User: How can a small protein grip a surface where oily leucines lie among charged lysines and glutamates? The target is an antibiotic biosynthesis monooxygenase from Gammaproteobacteria, and the binder is a 92-residue minibinder.

Target: MFTVMYEFVIKKGTDNSFRKAWIEHTEYIYANCGSLGSRLHTTNVGGTYVAYAQWPNRELWEETAERFHALSPGTLLEMKKYLVSSLVLRELKVCDDLFRREGGINSDTI

Starting binder: SLRVMLSYEEEMKLIKETVKEMIKKAKEAGFSDEEIKDIVKKWLDLFNMLPEEREEYLAKMPPETRKIVEEYVEKYIKKVKKALAEKAKRHQ

Co-folded model of the target and the binder:
């Protein structure tokens, strides 16, 4: 499993519009391009977001990204309206996974 | 290779330049104003299509329309690749 970590710096006051466009683009690539999904995070720097995107392998992600950089789909172009910058921070592969899932303790299990 | 991408403003500039050039070419080729509007719409529609969908959409076009649409997709991609290469140099 391959993971890409993106940084997005957005235009001032556009958080809701950016989030909506990011959701629509994420659903598009999930439905059509073989993405395994993504999670968007706020950060400790206002107007800066980090996304954690999963793909089956690096080659599928790279081919898709190159195609999109050369000819943006409408969902990506819409998302770009709200960006000051977008950057691939890191490419990741899981080496050890100790996250607790499904059986972990949280407020919903009380 | 994937360190940067074009901003919205940079991409819109290249789209506008390409559409202007395409309209000029279509006028020179004898297309009517109505046909030129259709050509521009078809060219823009490709942005919302997967590669397989694009191939089918192109195959349905009249040959003269397809020729111009395809030519200006290639010209646009060349403009974008040049702009990406220049932007990547500034980030080194």
């Amino acid at each position: 499993m391959f993971t890409v970590m993106y940084e997005f710096v957005i235009k001032k006051g556009t958080d809701n519009s950016f989030r909506k466009a990011w959701i629509e683009h994420t659903e598009y690539i999930y439905a059509n391009c073989g993405s395994l999904g993504s999670r968007l995070h706020t950060t400790n720097v206002g107007g800066t977001y980090v996304a954690y995107a999963q793909w089956p392998n690096r080659e599928l992600w790279e081919e898709t990204a190159e195609r999109f950089h050369a000819l943006s789909p409408g969902t990506l172009l819409e998302m770009k309206k709200y960006l000051v910058s977008s950057l691939v921070l890191r490419e990741l592969k899981v080496c050890d996974d100790l996250f607790r899932r499904e059986g972990g303790i949280n407020s919903d299990t009380i | 290779s994937l360190r940067v991408m074009l901003s919205y403003e940079e991409e819109m500039k290249l789209i506008k330049e390409t559409v202007k050039e395409m309209i000029k070419k279509a006028k020179e080729a004898g297309f009517s104003d109505e046909e030129i509007k259709d050509i521009v719409k078809k060219w823009l529609d490709l942005f919302n299509m997967l590669p397989e969908e694009r191939e089918e959409y192109l195959a349905k076009m009249p040959p003269e329309t397809r020729k111009i649409v395809e030519e200006y997709v290639e010209k646009y991609i060349k403009k974008v690749k040049k702009a990406l290469a220049e932007k990547a140099k500034r980030h080194q």

Expert: It has to cover nonpolar patches while leaving polar groups with partners or water. All structures here, and all judgments of whether a mutation strengthens, weakens or preserves binding, are computed rather than measured. Each design is compared with its parent, the best so far.

User: Is the binder mutation E9D enhancing, neutral or detrimental for affinity?

Expert: Neutral, as predicted, so the parent stays. Binder Glu9, in helix 1, forms a salt bridge with target Lys11. The shorter aspartate loses it, suggesting that the bridge contributes little.

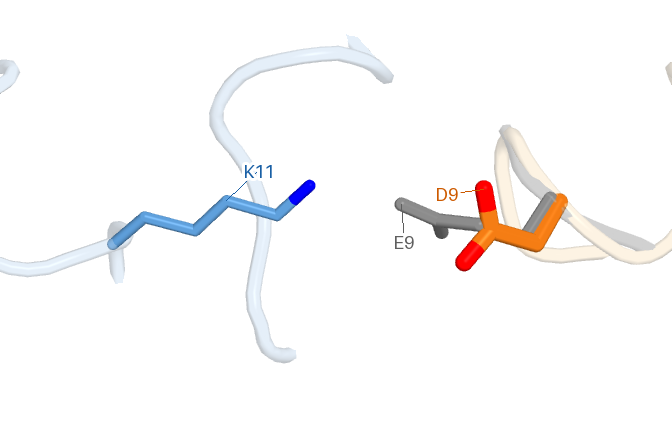
E9D beside target Lys11, with the old side chain gray, the new orange and target residues blue. These views use one predicted model apiece and draw its polar contacts as dashes; the discussion ignores those that don't recur across predictions.

User: What is your verdict on Y8F, E11F and L84E: help, hindrance or neither?

Expert: A large predicted hindrance. In the parent, Tyr8 lies against target Leu77, Lys80 and Lys81, while binder Glu11 bonds with target Ser72 and Lys80. The variant cannot be placed reliably, so the cause is unclear.

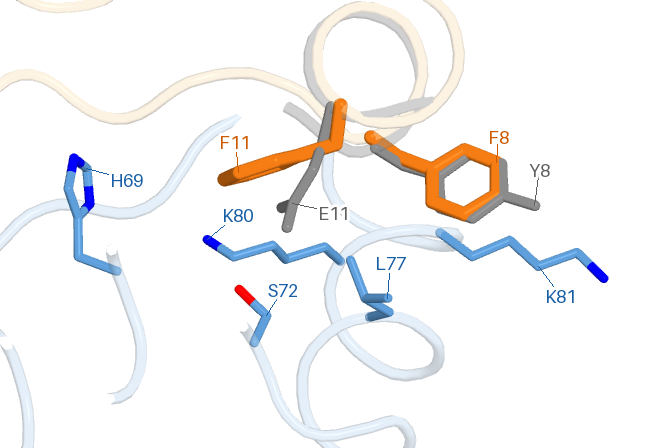
Y8F and E11F with target His69, Ser72, Leu77, Lys80 and Lys81.

User: Would Y8Q with L50S bind better or worse than the parent?

Expert: Worse, by prediction, with no dependable binding geometry. Polar groups replace the binder's Tyr8 ring and its loop residue Leu50, which rests on target Asn32. Lost packing at either site could be responsible.

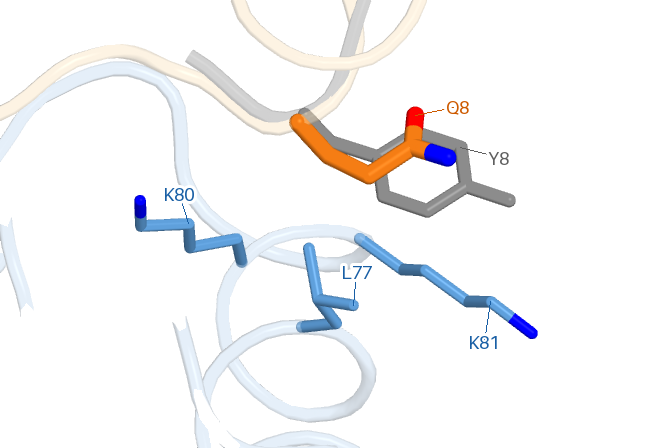
Y8Q with target Leu77, Lys80 and Lys81.

User: Classify the effect of R54W, V73I and I77V.

Expert: Predicted to be enhancing, so this becomes the parent. Binder Trp54, in helix 3, meets target Leu71 as arginine did, perhaps offering a more nonpolar surface. The two helix 4 positions make little or no target contact, but credit cannot be apportioned.

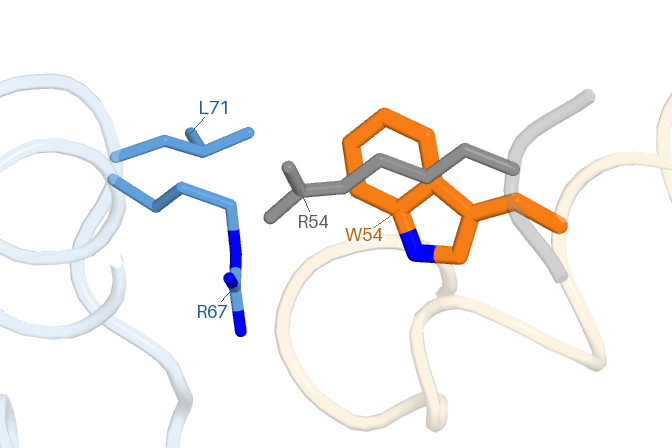
R54W with target Arg67 and Leu71.

User: Do E11L and L84Q help or hinder?

Expert: They are expected to hinder greatly, and the binder's placement becomes uncertain. Leucine cannot reproduce binder Glu11's bonds to target Ser72 and Lys80, while glutamine replaces a leucine that leans on target His69. Either may matter.

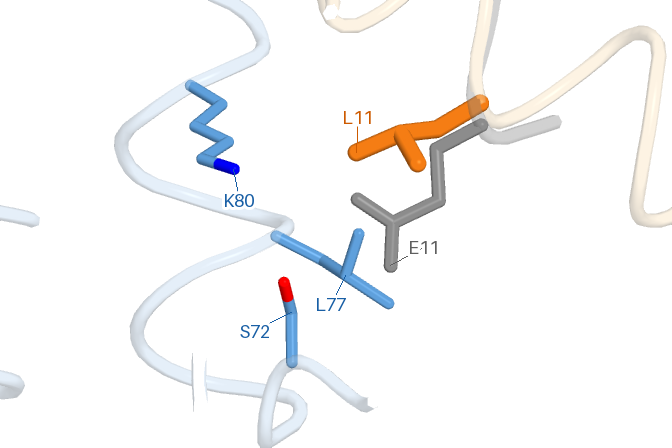
E11L with target Ser72, Leu77 and Lys80.

User: Is binding better or worse with M12R and F47Y?

Expert: Worse, as modelled. Binder Tyr47, in helix 2, still touches target Leu71 but lacks phenylalanine's backbone hydrogen bond to Gly74. Binder Arg12 loses methionine's faint contact with target Leu77. Both mutations add polarity near leucines, a possible cost.

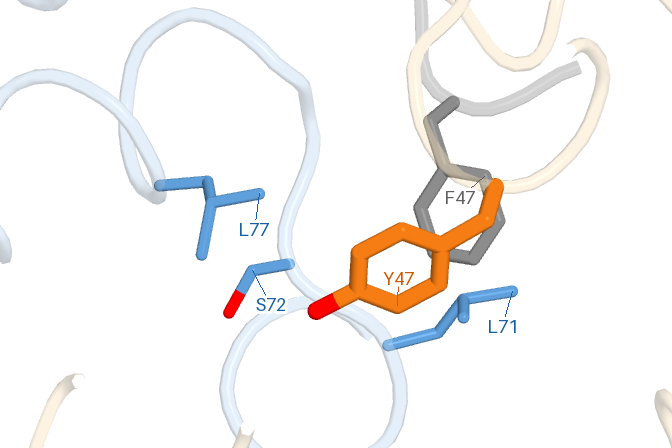
F47Y with target Leu71, Ser72 and Leu77.

User: How would you classify E11T with E52K?

Expert: Strongly enhancing in the prediction, and both carry forward. Binder Thr11 keeps contact with target Leu77, gives up Ser72 and trades the Lys80 salt bridge for a hydrogen bond. Binder Lys52 has no lasting contact, but Arg3 now reaches the target strand at Leu87 and Val88. A compact threonine may let the binder settle differently, though its effect is not isolated.

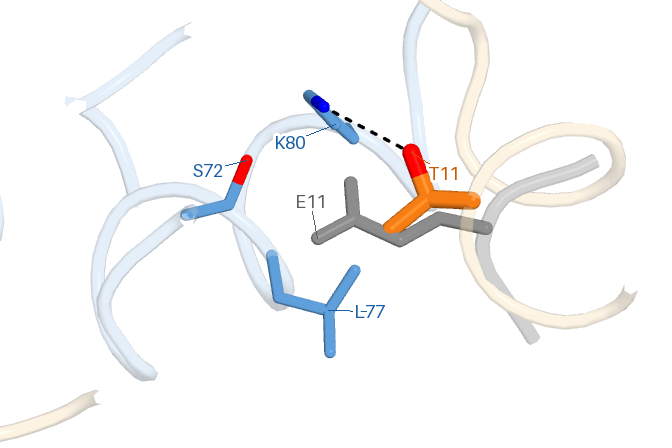
E11T with target Ser72, Leu77 and Lys80.

User: Your verdict on W54V?

Expert: A predicted help, giving a new parent. Valine gives up tryptophan's contact with target Leu71 and only grazes Arg67. However, the backbones of binder Asn48 and Met49 gain hydrogen bonds to target Tyr28 and Arg67, respectively. Less bulk may let that stretch approach more closely.

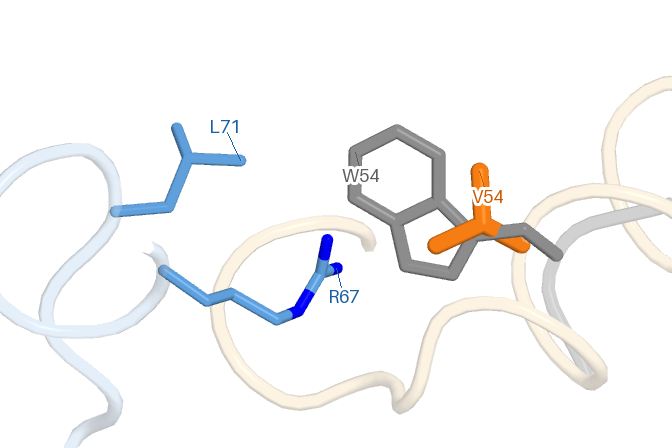
W54V with target Arg67 and Leu71.

User: Would R3K, Y8F and L50T bind better or worse?

Expert: Far worse, by prediction. Binder Lys3 keeps only one of arginine's two hydrogen bonds to target Val88. Binder Phe8 and Thr50 retain their packing, but Asn48 and Met49 lose their hydrogen bonds to the target, suggesting that packing alone is insufficient.

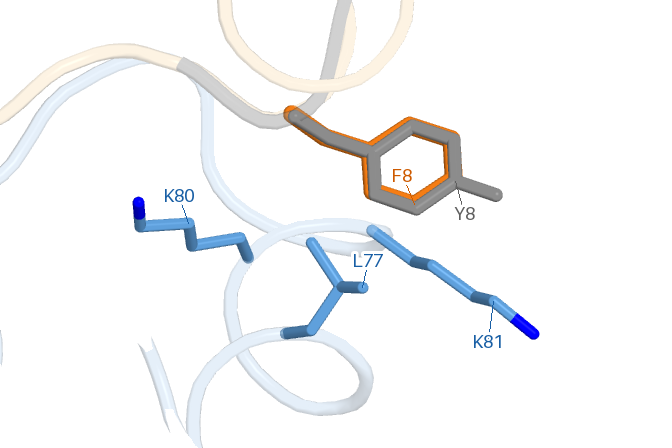
Y8F with target Leu77, Lys80 and Lys81.

User: Is L2A enhancing, neutral or detrimental?

Expert: Computed to be severely detrimental. Leu2, in the binder's N-terminal loop, spans target Trp61, Glu62, Ala65, Glu66 and His69. Alanine reaches only the first two, and binder Arg3 loses its backbone pairing with target Val88. Leucine probably anchors this loop.

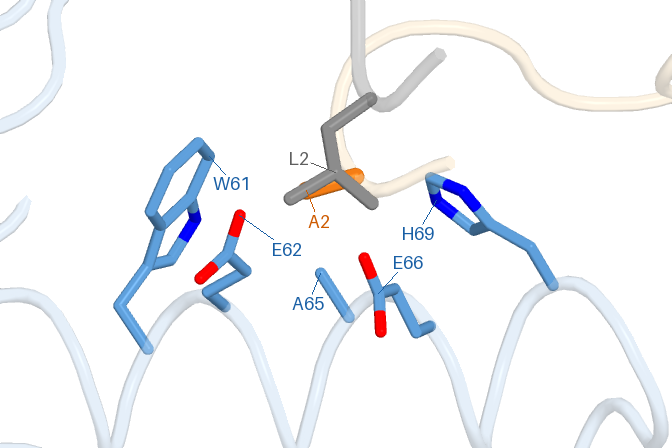
L2A with target Trp61, Glu62, Ala65, Glu66 and His69.

User: Are R3K, M5Y and V77I a help or a hindrance?

Expert: A major predicted hindrance. Binder Met5 nestles among target His69, Leu76, Lys80 and Ser86, whereas tyrosine keeps only His69 and Ser86, perhaps because its ring is less adaptable. Binder Lys3 also lets go of target Val88, and binder Ile77 shifts from target Leu71 to Ala70.

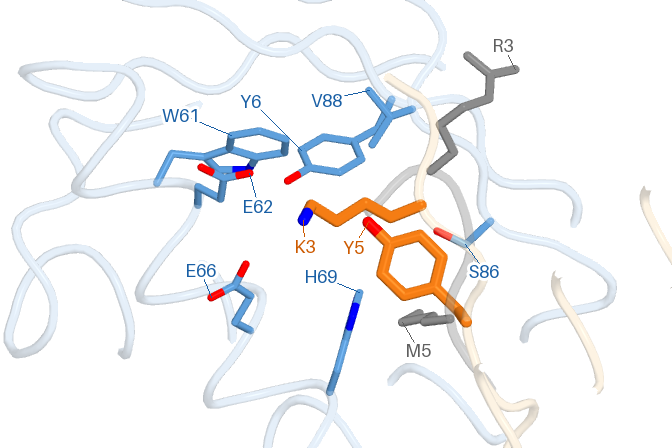
M5Y and R3K with target residues including His69, Ser86 and Val88.

User: Does L6F bind better or worse than the parent?

Expert: Much worse, as computed. This loop position keeps its backbone bond to target Lys80, but binder Val4 and Val80 lose contact with target His69 and Ala70, respectively. The larger ring may displace the binder, though its own contacts do not explain the drop.

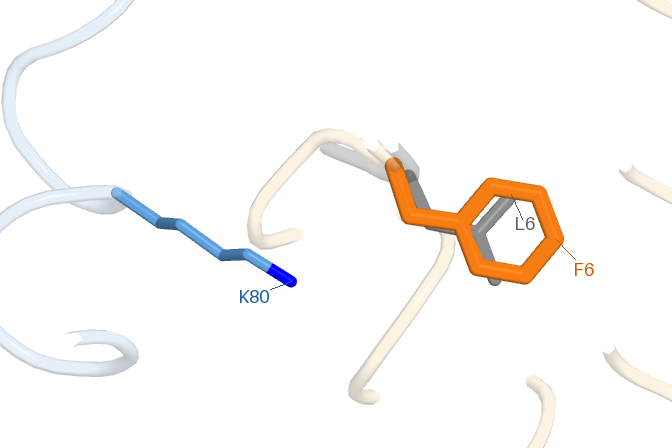
L6F with target Lys80.

User: Classify L2R, Y8D and F47L together.

Expert: Highly detrimental by prediction, with no trustworthy arrangement of the complex. Charges replace the binder's Leu2 and Tyr8, both packing residues, and the ring against target Leu71 disappears. Their separate costs are unknown.

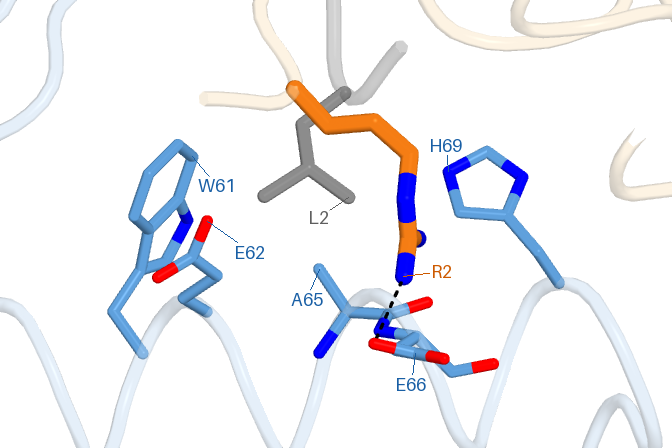
L2R with target Trp61, Glu62, Ala65, Glu66 and His69.

User: E9M, N48Y and L50N: help, hindrance or neither?

Expert: A large expected hindrance. Binder Met9 loses the bridge to target Lys11, and binder Tyr48 merely rests on target Gly74, where asparagine bonds to both Gly74 and Tyr28. Binder Asn50 gains a bond to target Asn32, apparently too little to compensate.

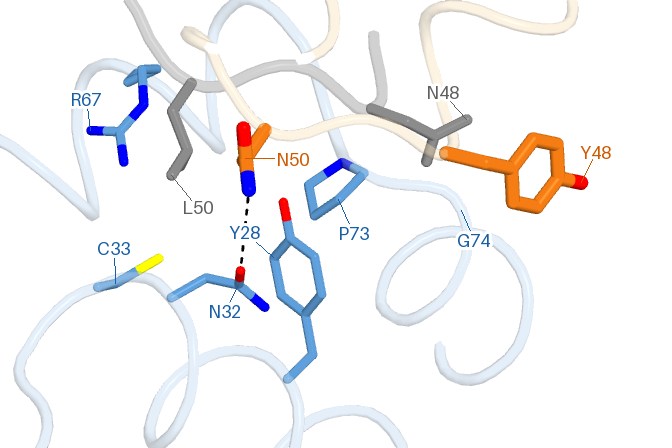
L50N and N48Y with target residues including Tyr28, Asn32 and Gly74.

User: Would T11Q with V77I bind better or worse?

Expert: Worse, in the model. Binder Gln11 adds hydrogen bonds to target Ala70 and Ser72, yet binder Ile77 only brushes target Leu71, and binder Val4 and Met5 lose contacts. The larger side chains may disturb the fit despite the extra bonds.

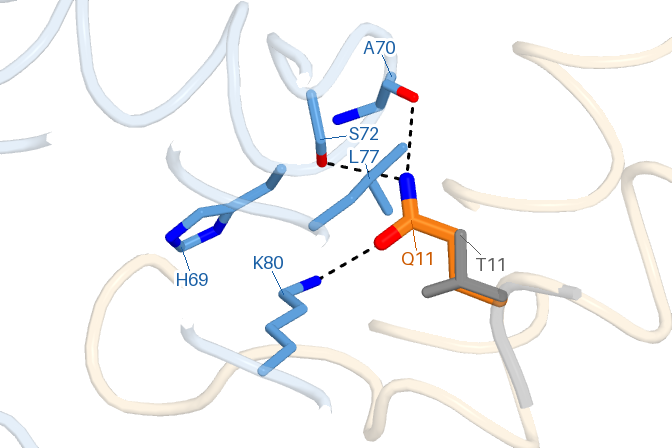
T11Q with target His69, Ala70, Ser72, Leu77 and Lys80.

User: How does V69L affect affinity?

Expert: It is predicted to be neutral, so the parent stands. Neither side chain at this helix 4 position steadily touches the target, which probably explains the tolerance.

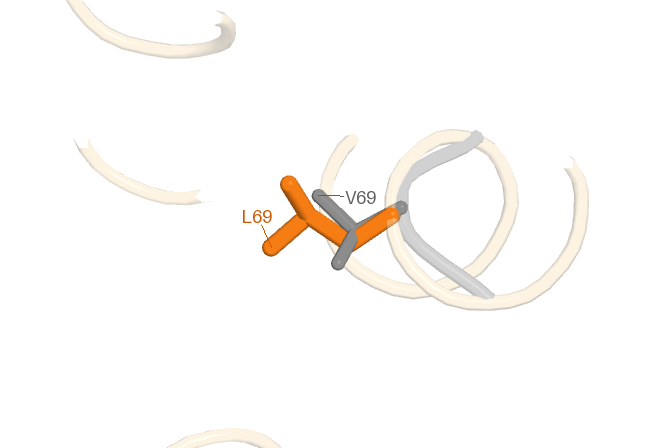
V69L, with no target residue close enough to draw.

User: Which design is best overall, and what does this target want?

Expert: The design carrying E11T, E52K, R54V, V73I and I77V relative to the start. It is predicted to bind far better, with a confidently modelled interface.

Final binder: SLRVMLSYEETMKLIKETVKEMIKKAKEAGFSDEEIKDIVKKWLDLFNMLPKEVEEYLAKMPPETRKIVEEYIEKYVKKVKKALAEKAKRHQ

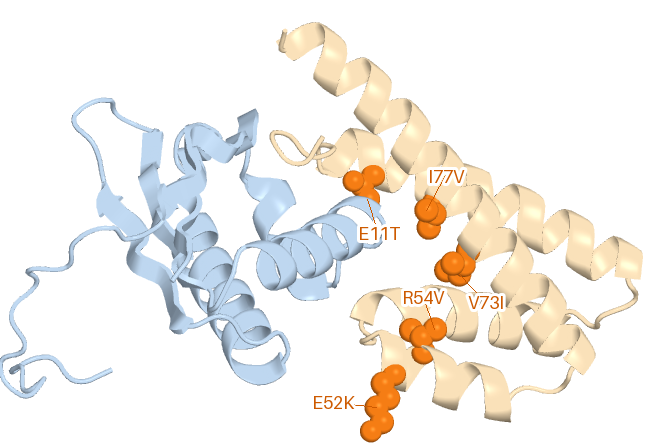
The final complex, target pale blue and binder pale orange, with side chains changed from the start as orange spheres.

The predictions favor an anchored N-terminal loop on the binder: Leu2 against the target helix, Arg3 paired with target Val88, a flexible Met5, and leucine rather than phenylalanine at position 6. They also favor a small polar Thr11 near target Lys80, packing from binder Tyr8, Phe47 and Leu50, and valine over tryptophan at position 54, with binder Asn48 and Met49 supplying hydrogen bonds.

Single mutations support the preferences at binder positions 2, 6 and 54, while the rest are inferred from combinations. The salt bridge from binder Glu9 appears dispensable. The predictions disfavor trimming Leu2 to alanine, putting aromatic rings at positions 5 or 6, and placing large nonpolar side chains at position 11.